Substitutions in a minibinder against a Synergistota response regulator

The target was a response regulator transcription factor from Synergistota. Its binding site was a patch of helices and loops, with a hydrophobic middle bordered by serines, acidic side chains and exposed backbone.

Target sequence: MVFLEKTRVLLTTPYRLVREALGKVIEMENDMQVVAATDDGLEAFRLAGEQRPHVVVFDLDSGKTDWSHLIRELSLTCRGIRFMALSSDDRVDKIAGLCEAGIHGCVSLSSPLSDLVRGLRDIAGGDLFFDSKISAGLPESMGIVNEGALMMRDLTAREKEVVYLISQGNSNNDIAQEMVLSEKTVKNHISHILRKLELKDRTQVAILAWKTGLAEKAPEIFRRN

Starting binder, 63 residues: MSLKEEIKEELRRENIKDPNRLFNRALNLAMRAAEEDGGLSPSEAYAIGLEAFVEVVRELRRQ

Backbone model:
Amino acid sequence: MVFLEKTRVLLTTPYRLVREALGKVIEMENDMQVVAATDDGLEAFRLAGEQRPHVVVFDLDSGKTDWSHLIRELSLTCRGIRFMALSSDDRVDKIAGLCEAGIHGCVSLSSPLSDLVRGLRDIAGGDLFFDSKISAGLPESMGIVNEGALMMRDLTAREKEVVYLISQGNSNNDIAQEMVLSEKTVKNHISHILRKLELKDRTQVAILAWKTGLAEKAPEIFRRN
Amino acid sequence: MSLKEEIKEELRRENIKDPNRLFNRALNLAMRAAEEDGGLSPSEAYAIGLEAFVEVVRELRRQ
Repeated sequence: MVFLEKTRVLLTTPYRLVREALGKVIEMENDMQVVAATDDGLEAFRLAGEQRPHVVVFDLDSGKTDWSHLIRELSLTCRGIRFMALSSDDRVDKIAGLCEAGIHGCVSLSSPLSDLVRGLRDIAGGDLFFDSKISAGLPESMGIVNEGALMMRDLTAREKEVVYLISQGNSNNDIAQEMVLSEKTVKNHISHILRKLELKDRTQVAILAWKTGLAEKAPEIFRRN
Repeated sequence: MSLKEEIKEELRRENIKDPNRLFNRALNLAMRAAEEDGGLSPSEAYAIGLEAFVEVVRELRRQ
């Protein structure tokens, strides 16, 4: 029988009890090992470069380390390293920010140890792993879960132009002048938008546009070449 | 067909009922495509996968 290589894990958290306990749990699995464990993010960065672990497990709640930066740097210099965050349930918004850096998964600290072990196997095997407590909140934290956010992307180009201008504080008259339309036509667009987004008034449209990021992206018609 | 629409079609074909499995499957499909193509950043892949997931969930709610 051919022996498979063990998944090599680097574990980092400032909390010694957690670090020792999780290290023991990982070492109990016959297909895993902890190749390094540290309490410091800069030390973890150096050890990752030296040890080339398959997975780095890090504690998001420590607050000391800019893991978005370290993930980007390690991904550029040490290809093949994958990253799993450990997080409390109320930090899902921070996980959304780490997705831009290319995190590979997250396990909640309130989840059973079986989720940690499964997550490590999935991530080492090339898949992402977000446990159910994180996955339940992640789309909303990224501004995607809201039904209105989905419907915002289904708006026509003209409707998106109107939504953008509403979000910038323009009156119907301002919008009519900007788009070279009558105020009646602008009111009709707004009525359609409210119906499509299932919103009650233009204030809710503006709020949704800022939550979903549409307010930050000027439509092409308003950009100079 | 866009990558998002390809992911949605695959999610429909697999007929996954568990929301967490659907979520992870959507992200895995998007990230694998980004790795194969090399033209997508991780952020773009996450956004595409999450969008596909949410749109499929919306379709299921409308039944």

All structures and binding outcomes here were computed predictions, with nothing measured in the lab. In the starting complex, binder helix 2 lay along the target from D127 to P139, while helix 3 reached target C99 to I103 and P139 to D154. Each variant was built on the incumbent, meaning the best design up to that point.

1. F53->H: a better binder, by prediction. In helix 3, F53 had rested against target P139, whereas the histidine made no lasting target contact. Binder R62 gained a salt bridge to target E198, and binder V54 and R58 lost their packing on target V145 and L150, respectively. These contacts did not clearly explain the gain, though the helix may have settled differently. This variant became the incumbent.

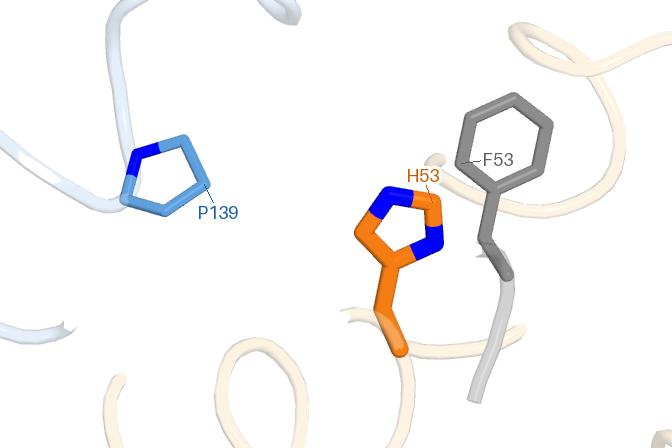
F53->H beside target P139, with the old side chain in gray, the new one in orange and the target in blue. Here and below, any dashes link polar atoms that lie close in one sampled model; some don't hold up in repeat predictions, and the text doesn't count them.

2. So here's the deal with the L27->A variant: it was predicted to bind the target about the same. The helix 2 leucine had packed against target F130, while alanine only grazed target L128. Binder L50 and R58 picked up contacts with target L138 and L150, so the leucine's contribution was perhaps small or made up elsewhere. The incumbent stayed.

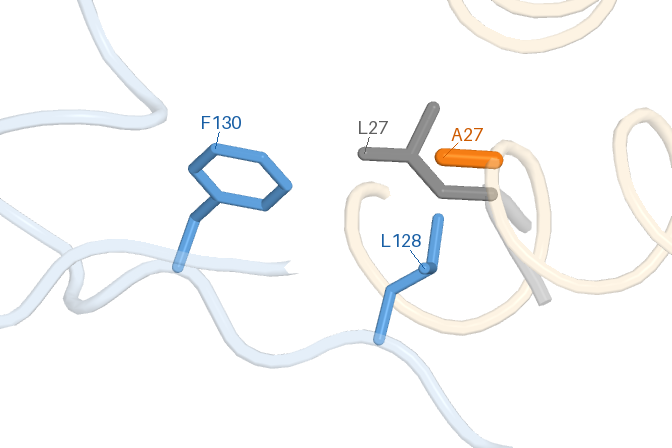
L27->A with target L128 and F130.

3. R62->N, compared with the incumbent, was predicted to preserve affinity for the target. The arginine at the end of helix 3 had paired with target E198, and the shorter, neutral asparagine found no stable partner. Exposed salt bridges often add little because water competes for both charges, which may have applied here. R62 was retained.

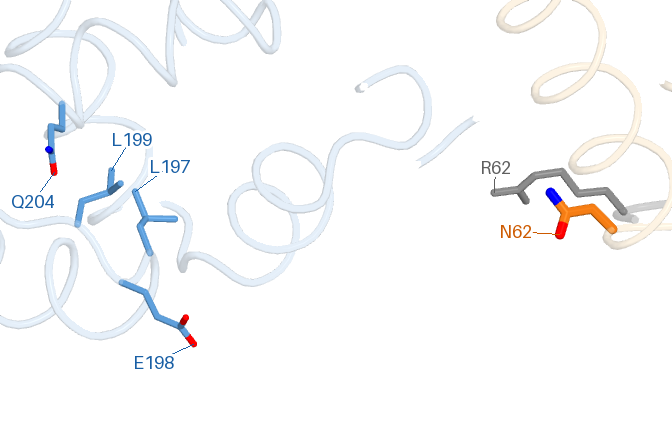
R62->N with target L197, E198, L199 and Q204.

4. N20->S: a worse binder, as modelled. From helix 2, N20 had hydrogen-bonded to target S135 and the backbone of target F130 while touching S132. Serine kept only the S132 contact, probably because it was too short to span the partners that the amide had reached. The substitution was dropped.

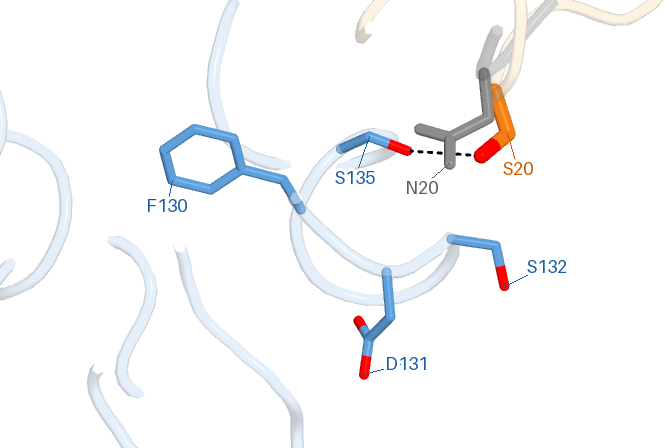
N20->S with target F130, D131, S132 and S135.

5. Here's the deal with the variant combining L27->I and A47->L: its predicted binding was far worse. Binder L27 had sat against target F130, and A47 in helix 3 had just brushed target I144. The variant could not be placed reliably, so there were no new contacts to interpret. Branching near the backbone at 27 or a bulky hydrophobe at 47 might have spoiled the fit, but neither was tested alone. Both were discarded.

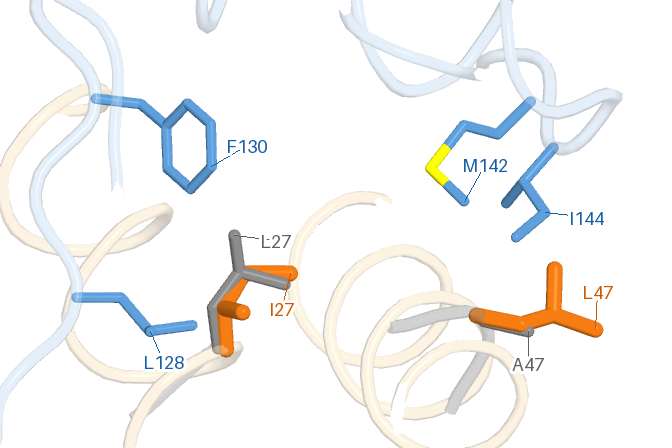
L27->I and A47->L laid onto the earlier design's pose, with target L128, F130, M142 and I144.

6. S43->G, set against the incumbent, was predicted to enhance affinity. Near the start of helix 3, serine had packed against target E100, whereas glycine only skimmed target C99 and E100. Binder N24 lost its packing on target F130, and binder R62 its bridge to target E198. Removing the side chain may have eased a tight approach, but the contacts alone did not account for the gain. The new incumbent carried H53 and G43.

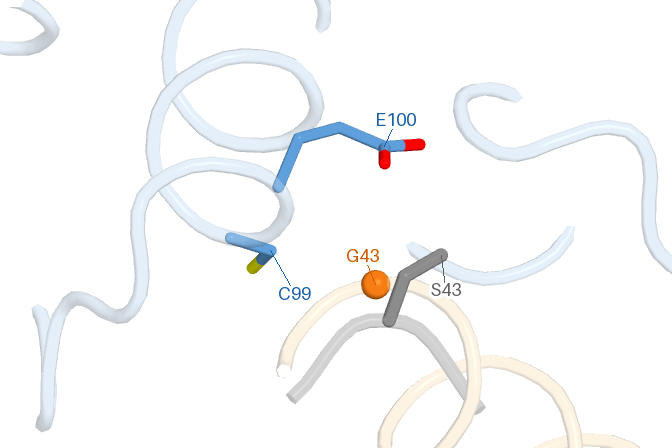
S43->G with target C99 and E100.

7. F23->Y with P42->W: a far worse binder in the prediction. In helix 2, F23 had nestled among target F130, S135, L138 and P139, while P42 in helix 3 had lain against target G102. No dependable binding arrangement emerged for the variant. Burying a tyrosine hydroxyl can be costly, as can forcing tryptophan into a proline's space, but the pair left the blame unassigned. The incumbent stood.

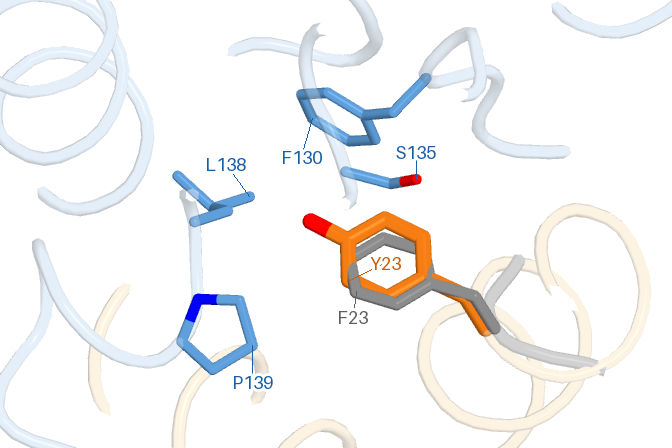
F23->Y laid onto the earlier design's pose, with target F130, S135, L138 and P139.

8. So here's the deal with F23->M: modelled binding stayed about the same. Methionine held on to target S135 and P139 but gave up F130 and L138, and binder L50 took up contact with target L138. A flexible hydrophobic side chain apparently sufficed here without an aromatic ring. The incumbent kept F23.

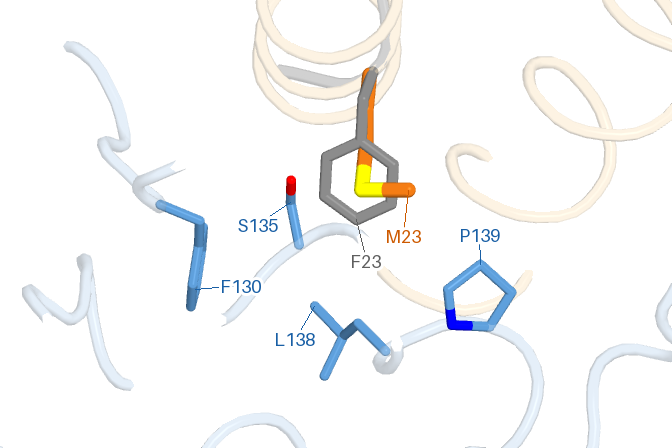
F23->M with target F130, S135, L138 and P139.

9. R61->N was expected to preserve the incumbent's affinity. The arginine, late in helix 3, had formed a salt bridge with target E147, and asparagine made no persistent contact. As with R62, this suggested that an individual charge pair at the binder's tail mattered little. The substitution was not carried forward.

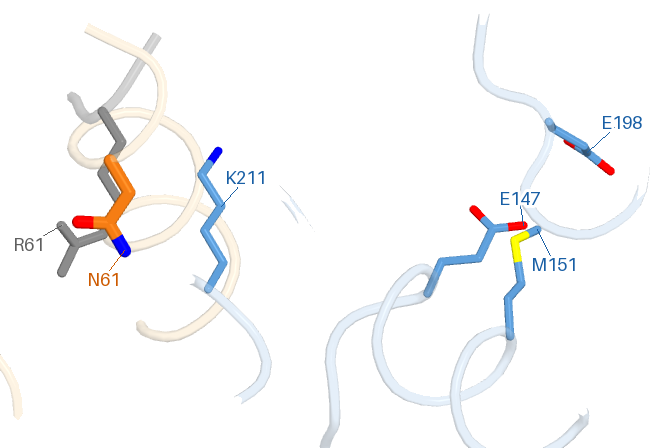
R61->N with target E147, M151, E198 and K211.

10. L50->K with E51->Q: a far worse binder, as computed. In helix 3, L50 had packed among target P139, M142 and I144, and E51 had also leaned on I144. The binder shifted, leaving K50 against only target P139 and Q51 against target E147, which lost its bridge to binder R61. A charge on that hydrophobic surface was a plausible cause, although this variant could not separate the substitutions. Neither was kept.

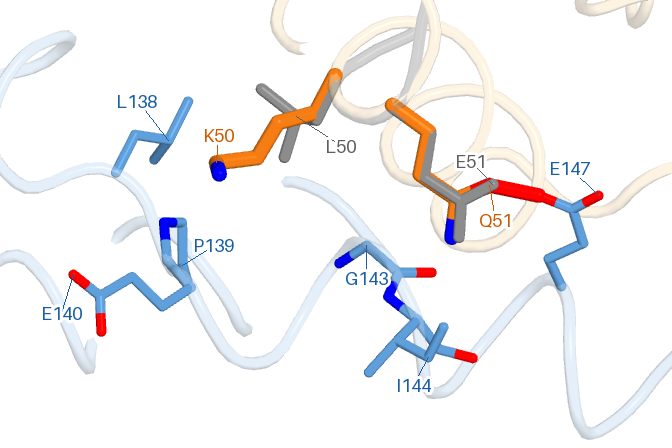
L50->K and E51->Q, with the old binder laid onto the new pose, near target L138, P139, I144 and E147.

11. The deal with the E6->Q and E51->Q variant was that it bound about the same in the prediction. Binder position 6, in helix 1, had no regular target contact before or after, and Q51 lay against target I144 as the glutamate had. Since E51->Q was tolerated here, L50->K became the likely cause of the previous loss. The incumbent was unchanged.

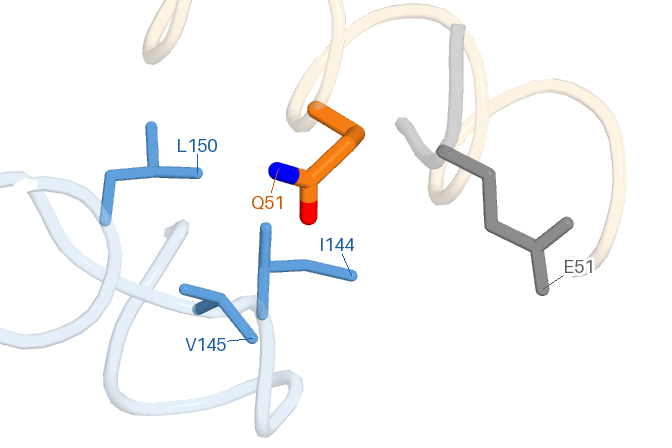
E51->Q with target I144, V145 and L150.

12. N20->D, compared with the incumbent, was predicted to reduce affinity sharply. Aspartate still touched target S132 but lost the hydrogen bonds to target S135 and the F130 backbone. Binder F23 also came off target F130. Aspartate has nearly the shape of asparagine, but its charged side chain cannot donate a hydrogen bond. Together with the serine result, this suggested that the position needed both reach and a donor. N20 stayed.

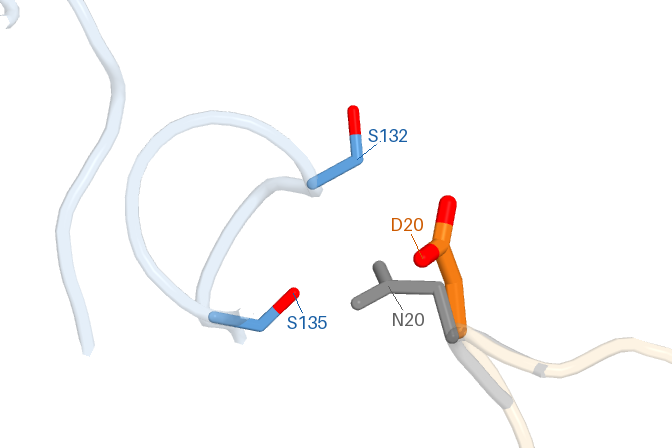
N20->D, with the old binder laid onto the new pose, near target S132 and S135.

13. Y46->F: a worse predicted binder. The helix 3 ring still packed among target C99, L128, F130 and M142, but removing the hydroxyl removed the hydrogen bond to the backbone of target I103. That bond was the likeliest explanation, and new packing by binder L27 on target L128 and binder R58 on target M151 did not compensate. The tyrosine was retained.

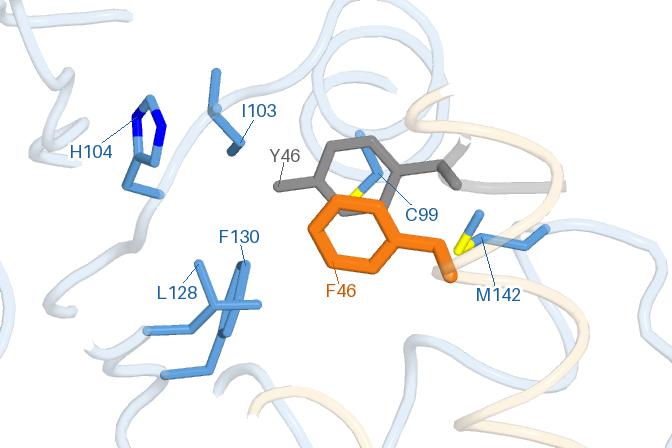
Y46->F with target C99, I103, H104, L128, F130 and M142.

14. So here's the deal with the L27->F variant: it was computed to bind far worse. Where leucine had met target F130, phenylalanine lay against target M142, and binder R61 lost its salt bridge to target E147. Alanine had been tolerated here, so the trouble was probably fitting a large, rigid ring, more than losing the leucine contact. The incumbent held.

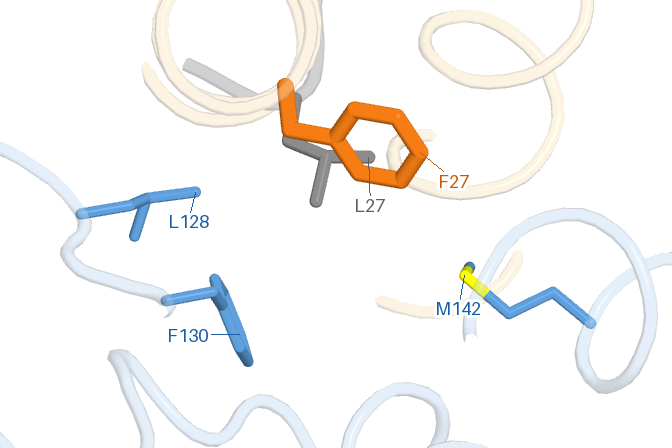
L27->F with target L128, F130 and M142.

15. L27->A with A47->R, relative to the incumbent, was predicted to enhance affinity. A47 had hardly reached target I144, whereas arginine packed against it and formed a salt bridge with target E100. A27 gave up target F130 for a light touch on L128, and binder N28 moved its hydrogen bond from the target's L128 backbone to D127. L27->A alone had been neutral on an earlier incumbent, which pointed toward the arginine, though a joint effect remained possible. Both substitutions were kept.

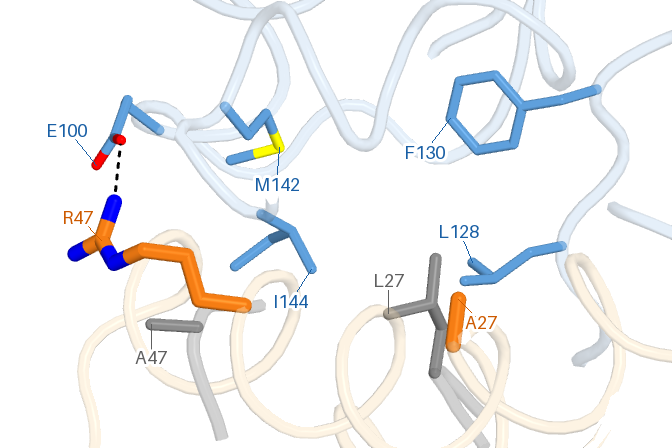
A47->R and L27->A with target E100, L128, F130, M142 and I144.

The best design overall was variant 15, which carried L27->A, S43->G, A47->R and F53->H. It was predicted to bind far better than the start, and its interface was modelled with confidence.

Final binder: MSLKEEIKEELRRENIKDPNRLFNRAANLAMRAAEEDGGLSPGEAYRIGLEAHVEVVRELRRQ

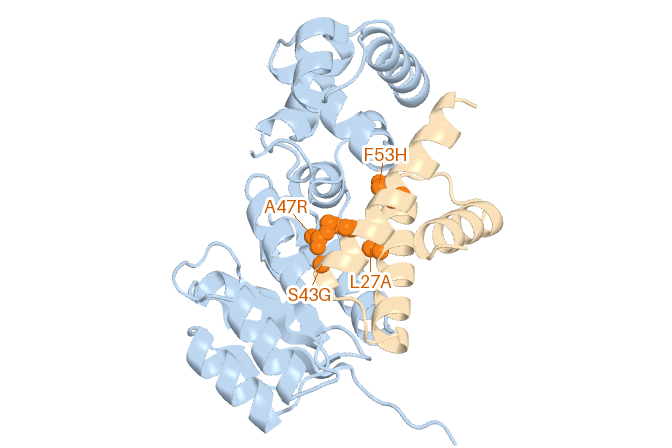
The whole final complex, with the target in pale blue, the binder in pale orange and the side chains that differ from the start as orange spheres.

Against this target, the predictions favored a hydrophobic center held in place by hydrogen bonds to the target's backbone. On the binder, that meant asparagine at 20 for target F130 and S135, and tyrosine at 46, with its ring packed and its hydroxyl on target I103. Position 23 accepted phenylalanine or methionine, and leucine at 50 suited the surface around target P139 and I144. Binder N24, N28 and R32 also engaged the target loop from G126 to F130, but were never varied.

Around that center, the predictions favored glycine at binder position 43, histidine at 53, and arginine at 47 reaching target E100, alongside alanine at 27. The charges at binder 51, 61 and 62 each appeared dispensable. The things to avoid were serine or aspartate at 20, phenylalanine at 27 or 46, and probably lysine at 50, along with the pairings of I27 with L47 and Y23 with W42.